# Shaping a minibinder against a Psychrobacter HEPN protein

The target was a HEPN domain-containing protein from Psychrobacter.

Target sequence: MPVSIDDIYEQKTQIEANSFKPKEAYNRLLISRGYYASFSYACEIVNNKKHGINLIKKDKYRSYGSHECYYESLMQCNDDRLTEVGTKLKKYHSLRKKADYKLKKHVTDADLDLANQYLEECKELMDVFVNGKSNPSLTLNTSTITTA

Starting minibinder sequence: SEEFTELISKLYEQKEEIVEKMKEEIEEEGGGMSEEEEEEEIEDLYEPLEEEMAEQIIEAIEEENQQ

In silico complex, binder last:
Amino acid sequence: MPVSIDDIYEQKTQIEANSFKPKEAYNRLLISRGYYASFSYACEIVNNKKHGINLIKKDKYRSYGSHECYYESLMQCNDDRLTEVGTKLKKYHSLRKKADYKLKKHVTDADLDLANQYLEECKELMDVFVNGKSNPSLTLNTSTITTA
Amino acid sequence: SEEFTELISKLYEQKEEIVEKMKEEIEEEGGGMSEEEEEEEIEDLYEPLEEEMAEQIIEAIEEENQQ
Repeated sequence: MPVSIDDIYEQKTQIEANSFKPKEAYNRLLISRGYYASFSYACEIVNNKKHGINLIKKDKYRSYGSHECYYESLMQCNDDRLTEVGTKLKKYHSLRKKADYKLKKHVTDADLDLANQYLEECKELMDVFVNGKSNPSLTLNTSTITTA
Repeated sequence: SEEFTELISKLYEQKEEIVEKMKEEIEEEGGGMSEEEEEEEIEDLYEPLEEEMAEQIIEAIEEENQQ
């Protein structure tokens, strides 16, 4: 069964509710899974053609990372909520890279607090965007939504 | 439990070994990449393993909750 975005957010919540030692591993895992949930949600938004977002492609001259292509695309779109998501994901990505790949550095409780703030802010903005796009005043198919 | 803590520590030791090995292989293959470009390539290769590690931890949490 494919993993849904809701499942990824639920993974983070389940880990958070079950703190463990070493505390640094707990902090690293929460930062990593929270970022992946937020990034996956952002990718779903960008990849959905109905939103009309132009995905920035990797350039052979300048090597964009696969994650960078997505949050840079959000920062360049014409929706203030999504540009804010892109900006926050860029910062969150830096924390995730610390948590996942800087294995000799200390990942602090403050790092986790900041990551959780990005997670909550990004999710709220993306939820508002997604729900605003399906606002009944914008579509004549409201009855289809209510009967399903 | 001490078994859960040991599992977590072991998983992160394995992650460190894998990440270091990937860095070495990328450096051997060419050079010419910046450190930032190497990290992004490692990120793309590692994400499936990160998913697997998270699933193992979630399963371990569920087992602890059944005790």

All structures and outcomes here were computed by a prediction model rather than measured, and real binding may differ.

## 1. Y12E/K15A

In the binder's first helix, Tyr12 lay against target Ala25 and Arg28, hydrogen bonding to the Ala25 backbone, while Lys15 formed a salt bridge with target Asp100. The mutant underperformed the starting design in silico and was dropped. It could not be placed reliably on the target, perhaps for want of the ring, the charge pair or both.

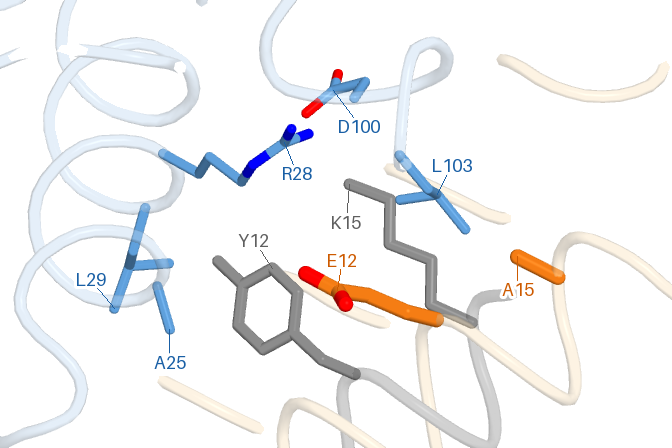
Y12E/K15A near target Ala25, Arg28 and Asp100, with old side chains gray, new ones orange and target residues blue. In every panel, a dashed line is a polar contact in that particular model; a bond that most other predictions lack is treated as absent in the text.

## 2. F4W/E37I

Binder Phe4 rested on target Phe20, while Glu37, in the second helix, had no steady partner. Predicted affinity decreased, so the starting design stayed. No dependable complex emerged to show whether the bulkier ring or the isoleucine was responsible.

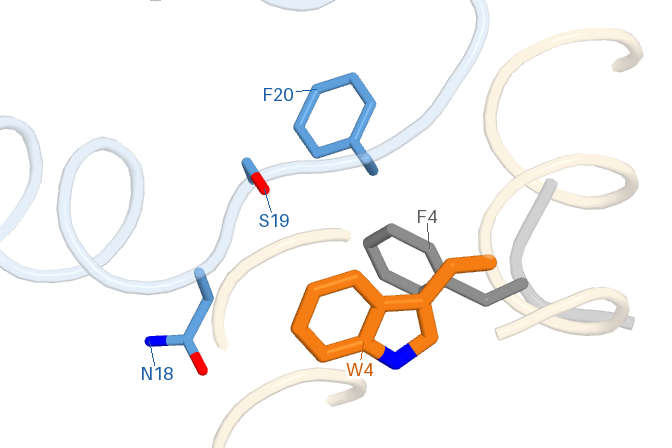
F4W beside target Asn18, Ser19 and Phe20.

## 3. T5K/K23Q

In the first helix, Thr5 grazed target Lys21 and Pro22, and Lys23 made no lasting contact. This mutant was superior by the score and became the best design so far. Lys5 packed against target Asn18, and Gln23 hydrogen bonded to the backbone of target Tyr101. The binder also shifted: its Phe4 left target Phe20 for Gln14 and Asn18, and its Ile8 reached target Ile15. New anchors far apart on the helix may have outweighed the contacts lost.

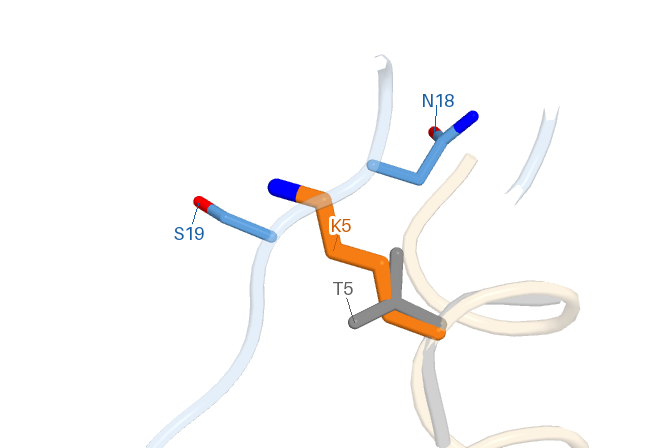
T5K near target Asn18 and Ser19, with the old binder laid onto the new pose.

## 4. I8Y/E43Y

Binder Ile8 sat against target Ile15 and Phe20. Glu43, in the second helix, hydrogen bonded to target His67 and His93 and formed a salt bridge with Arg96. Predicted affinity was far lower, and both substitutions were discarded. The binding mode became uncertain. Tyrosine could have crowded either site, and at position 43 it also removed the charge facing the arginine.

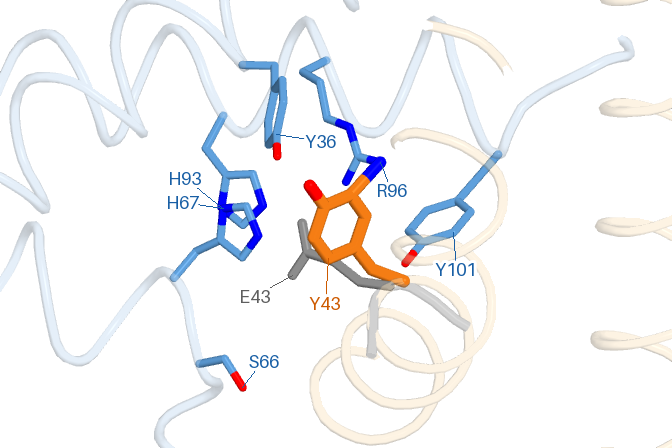
E43Y among target His67, His93 and Arg96.

## 5. E47D/E55V

In the second helix, Glu47 hydrogen bonded to target His67, and Glu55 brushed target Met1 and Val3. The mutant outperformed the best design so far in silico and replaced it. Asp47 kept the hydrogen bond and also packed against His67, while Val55 only skimmed Val3. Binder Glu43 regained packing against target His93. The shorter acid may have fitted more snugly, though its effect was not separated from the valine's.

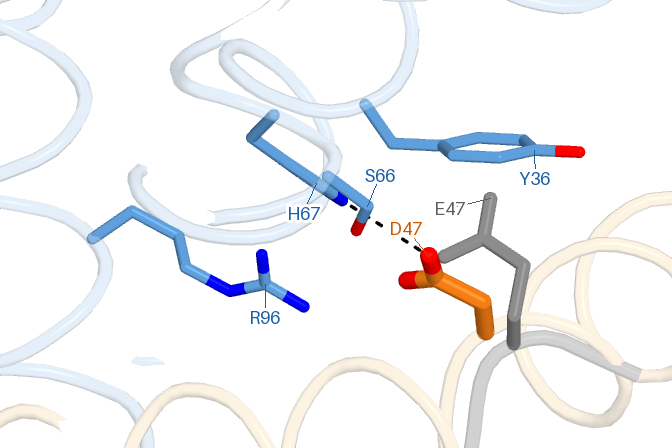
E47D near target Ser66, His67 and Arg96.

## 6. E16D/E20R

Glu16 and Glu20, a turn apart in the first helix, both leaned on target Leu103. The result was inferior by the score and was not kept. Arg20 held on to the leucine, but Asp16 hardly reached it, and binder Lys15 lost a hydrogen bond to target Ser32. Aspartate may have been too short for position 16.

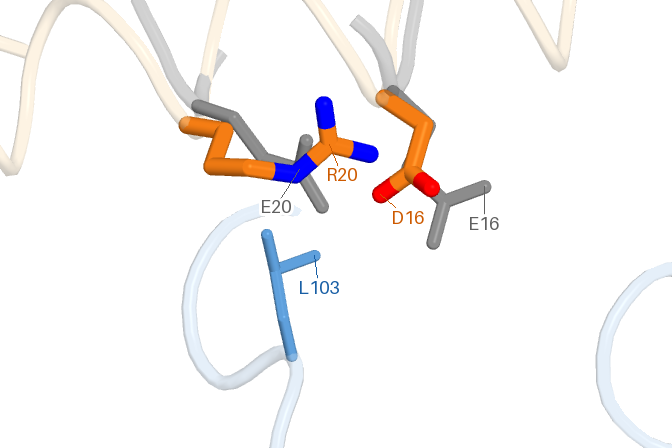
E16D/E20R beside target Leu103.

## 7. F4Q/E39W

Binder Phe4 contacted target Gln14 and Asn18, and binder Glu39 formed a salt bridge with target Lys102. Predicted affinity decreased sharply, and the mutant was set aside. It had no trustworthy placement. Losing aromatic packing in the first helix or trading an acid for a bulky neutral ring in the second could each have contributed.

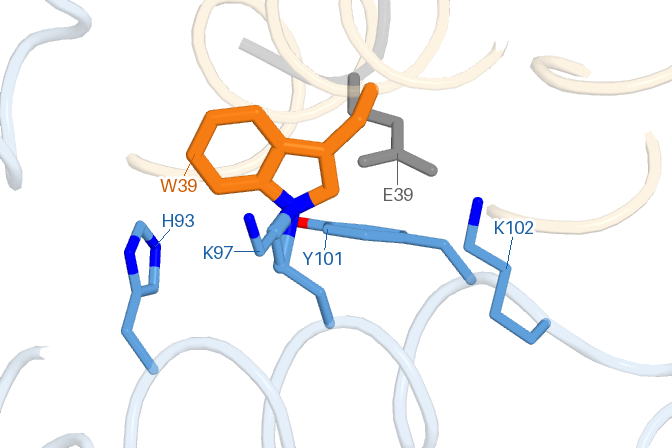
E39W near target Lys97, Tyr101 and Lys102.

## 8. I8L/Y46V

Binder Ile8 touched target Ile15 and Phe20, while Tyr46, in the second helix, no longer had a steady contact. Predicted affinity was essentially unchanged, so the best design so far stood. Leu8 additionally reached target Leu29, and Val46 grazed target Tyr101. Gains and losses may have cancelled, since binder Tyr12 and Glu43 stopped packing against target Leu29 and Arg96, respectively.

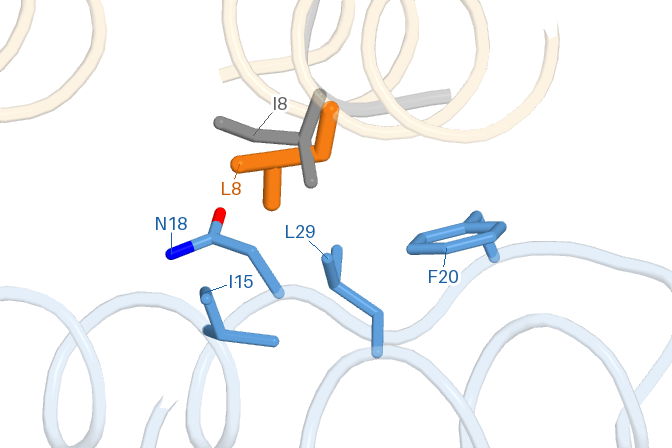
I8L among target Ile15, Phe20 and Leu29.

## 9. K5Q/E43V

Binder Lys5 lay along target Asn18, and binder Glu43 engaged target His67, His93, Arg96 and Tyr101. The mutant underperformed by a wide margin in silico and was rejected. No reliable complex was predicted. Valine's side chain offers neither hydrogen bonds nor charge, a plausible cause, although K5Q may have shared the cost.

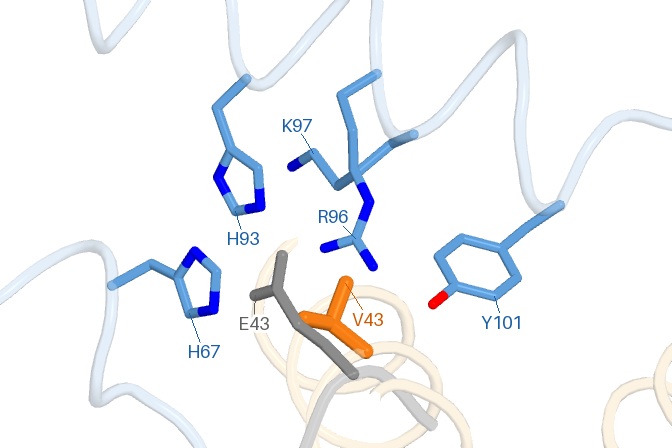
E43V facing target His67, His93, Arg96 and Tyr101.

## 10. E35Q/E39Q/E40D/E43R

Along the second helix, Glu35 and Glu39 paired with target Lys102, Glu40 rested on target Gly65 near Glu68, and Glu43 bridged the target's histidines and Arg96. By the score, this mutant was far inferior and went no further. Its position on the target was unresolved. Neutralizing two acids and reversing the charge of another probably spoiled the match to this basic surface.

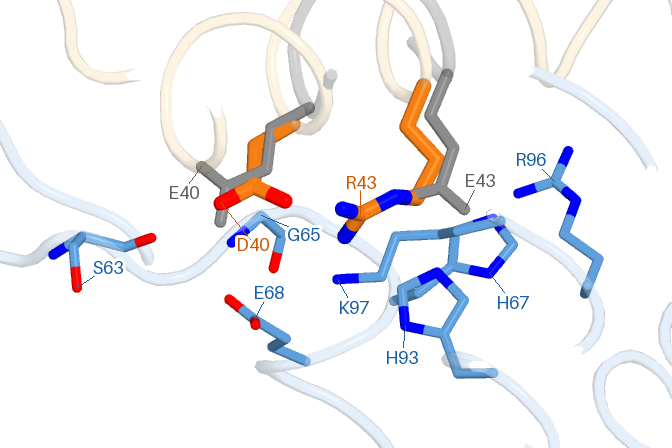
E40D/E43R near target Gly65, Glu68, His93 and Arg96.

## 11. E16P/A54V/I57F/I61Y

Binder Glu16 touched target Leu103. Late in the second helix, Ala54 made a backbone hydrogen bond to target Gln11, Ile57 packed against that glutamine, and Ile61 met both it and target Gln14. Predicted affinity was much lower, and nothing was retained. With no credible binding mode, the cause remained open: proline may have disrupted the first helix, or the larger side chains may have crowded the target.

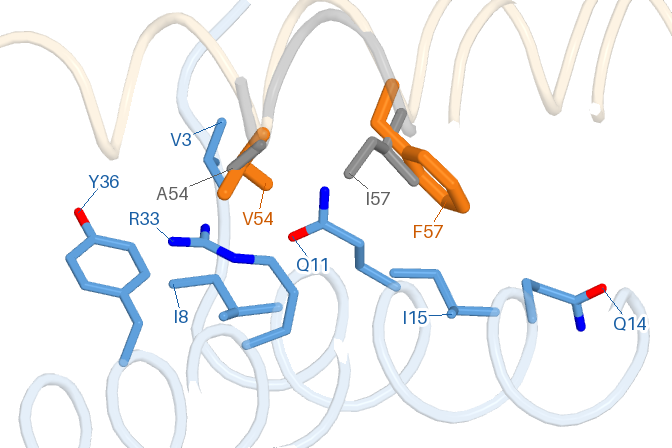
A54V/I57F near target Val3, Gln11 and Gln14.

## 12. E43D/A54H

Binder Glu43 bonded to target His67, His93 and Arg96, and the backbone of binder Ala54 to target Gln11. A large decrease in predicted affinity ruled this mutant out, and its placement was doubtful. Aspartate preserved the charge but may have lacked the reach, while histidine may have needed more room than position 54 offered.

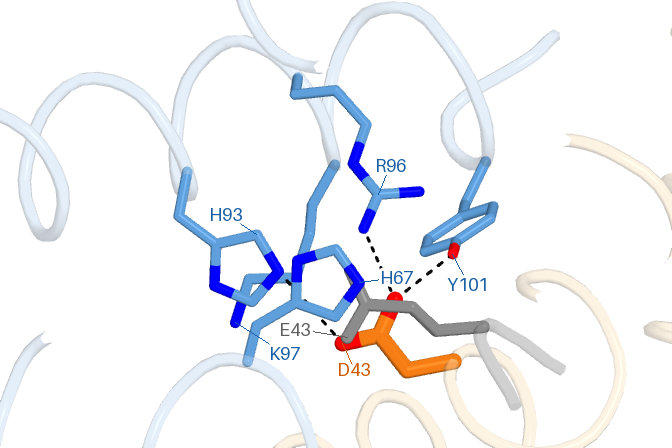
E43D beside target His67, His93 and Arg96.

## 13. Y12Q/E16M/I57V/I58Q

In the first helix, Tyr12 covered target Ala25, Arg28 and Leu29, and Glu16 met target Leu103. In the second, Ile57 touched target Gln11, and Ile58 target Val3 and Asp7. Predicted affinity increased, and all four substitutions were carried forward.

Gln12 kept Ala25 and Leu29, while Met16 took over Arg28 and still contacted Leu103. Val57 and Gln58 preserved the earlier packing, with Gln58 adding a hydrogen bond to Gln11, though binder Ile8 lost target Phe20. Methionine's flexible, nonpolar chain and the added bond may have helped, but neither was tested alone.

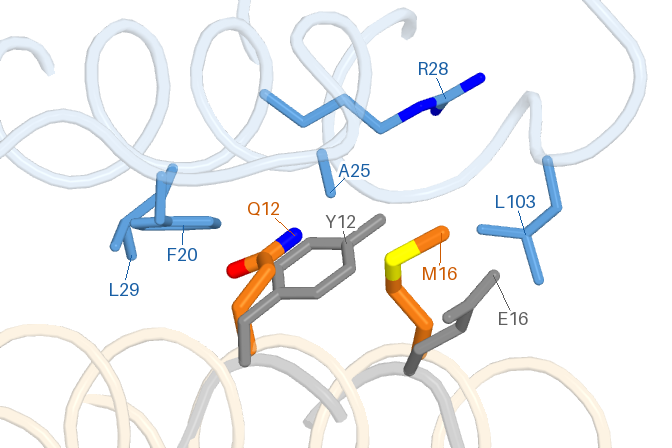
Y12Q/E16M among target Ala25, Arg28, Leu29 and Leu103.

## 14. S9L/E50M

Binder Ser9 touched target Phe20. Binder Glu50 formed salt bridges with target Arg33 and Arg96 and lay against Tyr36, near the like-charged Asp100. The mutant proved far inferior by the score and was abandoned. Leu9 kept the Phe20 contact, and Met50 packed against target Ser32 and Tyr36 without the salt bridges. Their loss seemed the likeliest cause, although binder Gln12 and Lys15 also lost some packing.

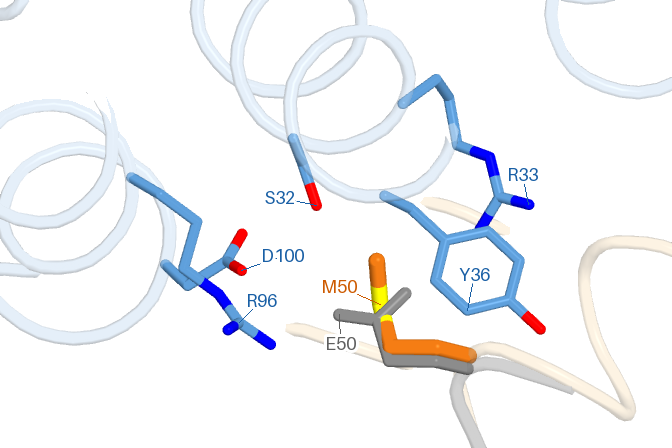
E50M among target Ser32, Arg33, Tyr36 and Arg96.

## 15. F4Y/Q12Y/M16Q/I61T

Binder Phe4 met target Gln14 and Asn18, Gln12 met target Ala25 and Leu29, Met16 spanned target Arg28 and Leu103, and Ile61 touched target Gln11 and Gln14. In silico, the mutant underperformed the best design so far, which stayed. Both tyrosines kept the existing contacts, and Tyr12 regained Arg28. However, Gln16 only brushed target Asp100 and Leu103, and Thr61 lost Gln11, suggesting that thinner packing at these two positions was costly.

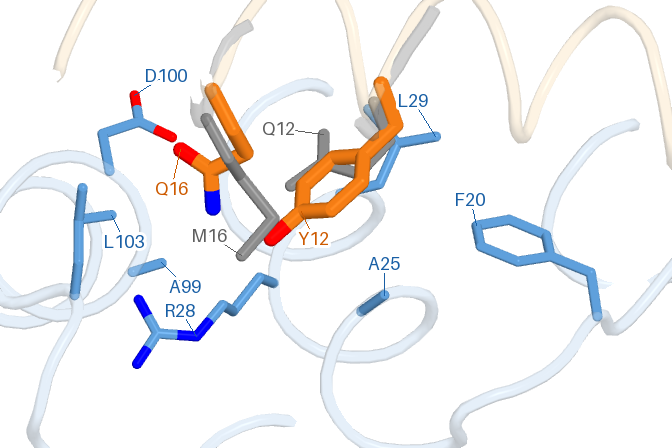
Q12Y/M16Q near target Ala25, Arg28, Asp100 and Leu103.

## 16. E43H/D47S

Binder Glu43 hydrogen bonded to target His93 and paired with Arg96, while binder Asp47 hydrogen bonded to target His67. Predicted affinity decreased steeply, and neither substitution was kept. His43 bonded to target Ser66 and His67 but no longer engaged His93, Arg96 or Tyr101, and Ser47 found no steady partner. The new hydrogen bonds apparently could not replace the acids.

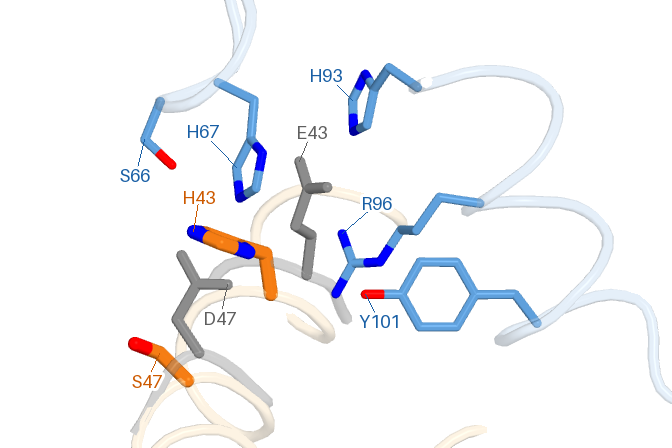
E43H/D47S near target Ser66, His67, His93 and Arg96.

## 17. D44S/D47L

In the second helix, Asp44 formed a salt bridge with target Lys58 and a hydrogen bond with Ser66, and Asp47 bonded to target His67. Predicted affinity was lower, so the mutant was dropped. Neither new side chain held a lasting contact. Binder Glu40 picked up Lys58 and the Ser66 backbone, which seemingly was not enough to compensate.

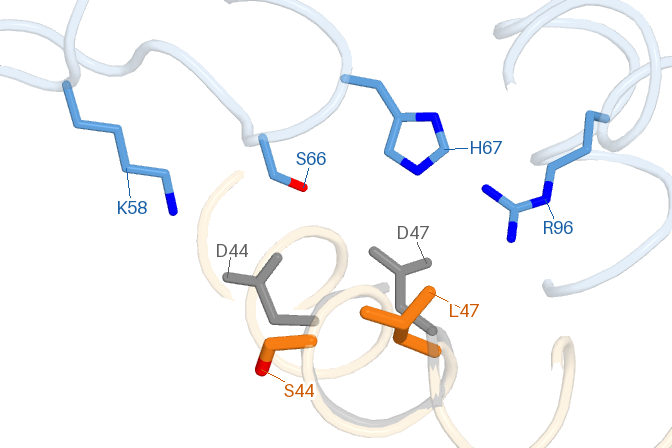
D44S/D47L facing target Lys58, Ser66 and His67.

## 18. D44S/E51I

Binder Asp44 held target Lys58 and Ser66, whereas binder Glu51 only skimmed target Tyr36. The mutant was inferior by the score and was not adopted. Ser44 lost both partners, and Ile51 remained marginal, though binder Asp47 gained a salt bridge with target Arg96. Together with the previous mutant, this suggested that Asp44 mattered, without isolating it.

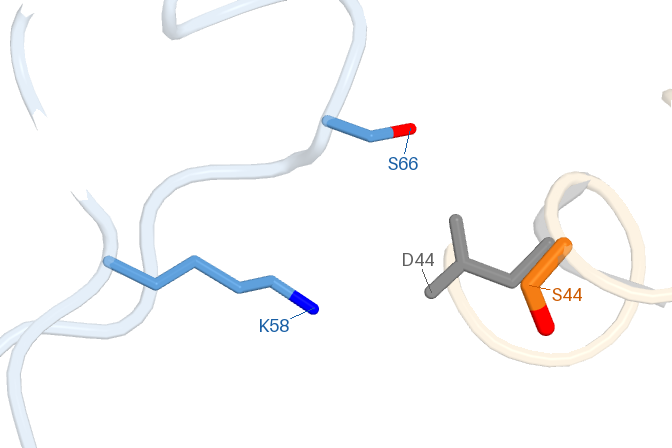
D44S beside target Lys58 and Ser66.

## 19. I8L/S9L

In the first helix, Ile8 touched target Ile15, and Ser9 touched target Phe20. Predicted affinity was higher, and both leucines were kept. Leu8 contacted target Ile15, Phe20 and Leu29, Leu9 contacted target Phe20 and Pro22, and binder Lys5 gained target Ser19. Fuller coverage of this hydrophobic patch probably explained the gain. Each leucine had appeared earlier in a mutant that did not improve, so they may have worked together, or Y46V and E50M may have masked their benefit.

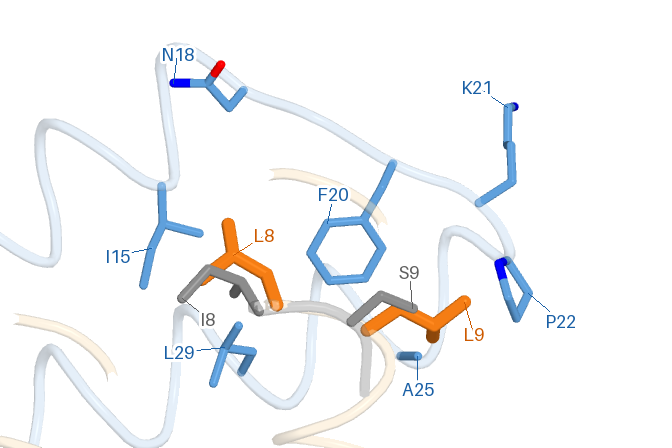
I8L/S9L among target Ile15, Phe20, Pro22 and Leu29.

## What the predictions favored

The best design overall came from mutant 19 and far outperformed the start in silico. It carried T5K/I8L/S9L/Y12Q/E16M/K23Q/E47D/E55V/I57V/I58Q.

Final sequence: SEEFKELLLKLQEQKMEIVEKMQEEIEEEGGGMSEEEEEEEIEDLYDPLEEEMAVQVQEAIEEENQQ

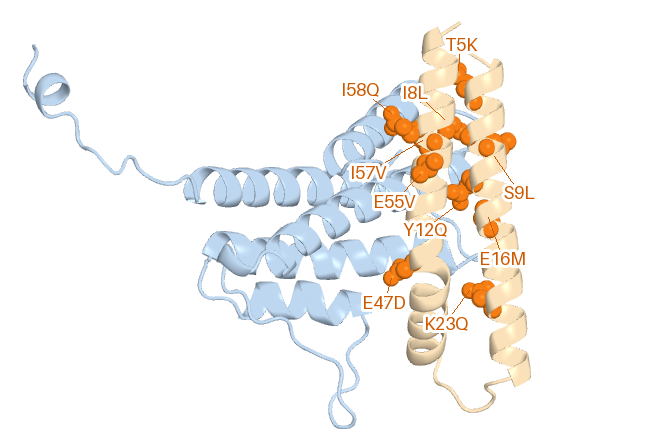
The final complex, with the target pale blue, the binder pale orange and side chains that differ from the start as orange spheres.

Because substitutions always came in groups, preferences at single positions remained inferences. On the binder's first helix, the predictions favored nonpolar packing: leucines at 8 and 9 around target Phe20, and methionine at 16 across target Arg28 and Leu103. Around these, Phe4 and Lys5 met target Asn18, Lys15 paired with target Asp100, and Gln23 bonded to the backbone of target Tyr101. Glutamine sufficed at 12.

On the second helix, they favored acids: Glu35 and Glu39 for target Lys102, Glu43 for target His67, His93 and Arg96, Asp44 for target Lys58 and Ser66, Asp47 for target His67, and Glu50 for target Arg33 and Arg96. Around target Gln11, the favored binder had small residues at 54 and 57, a hydrogen-bonding glutamine at 58 and isoleucine at 61.

The clearest change to avoid was replacing binder Glu43, since every mutant that did so, even with aspartate, had far lower predicted affinity. The predictions also disfavored mutants that removed the acids at 39, 44, 47 or 50, added bulk at 54, or put aspartate, proline or glutamine at 16.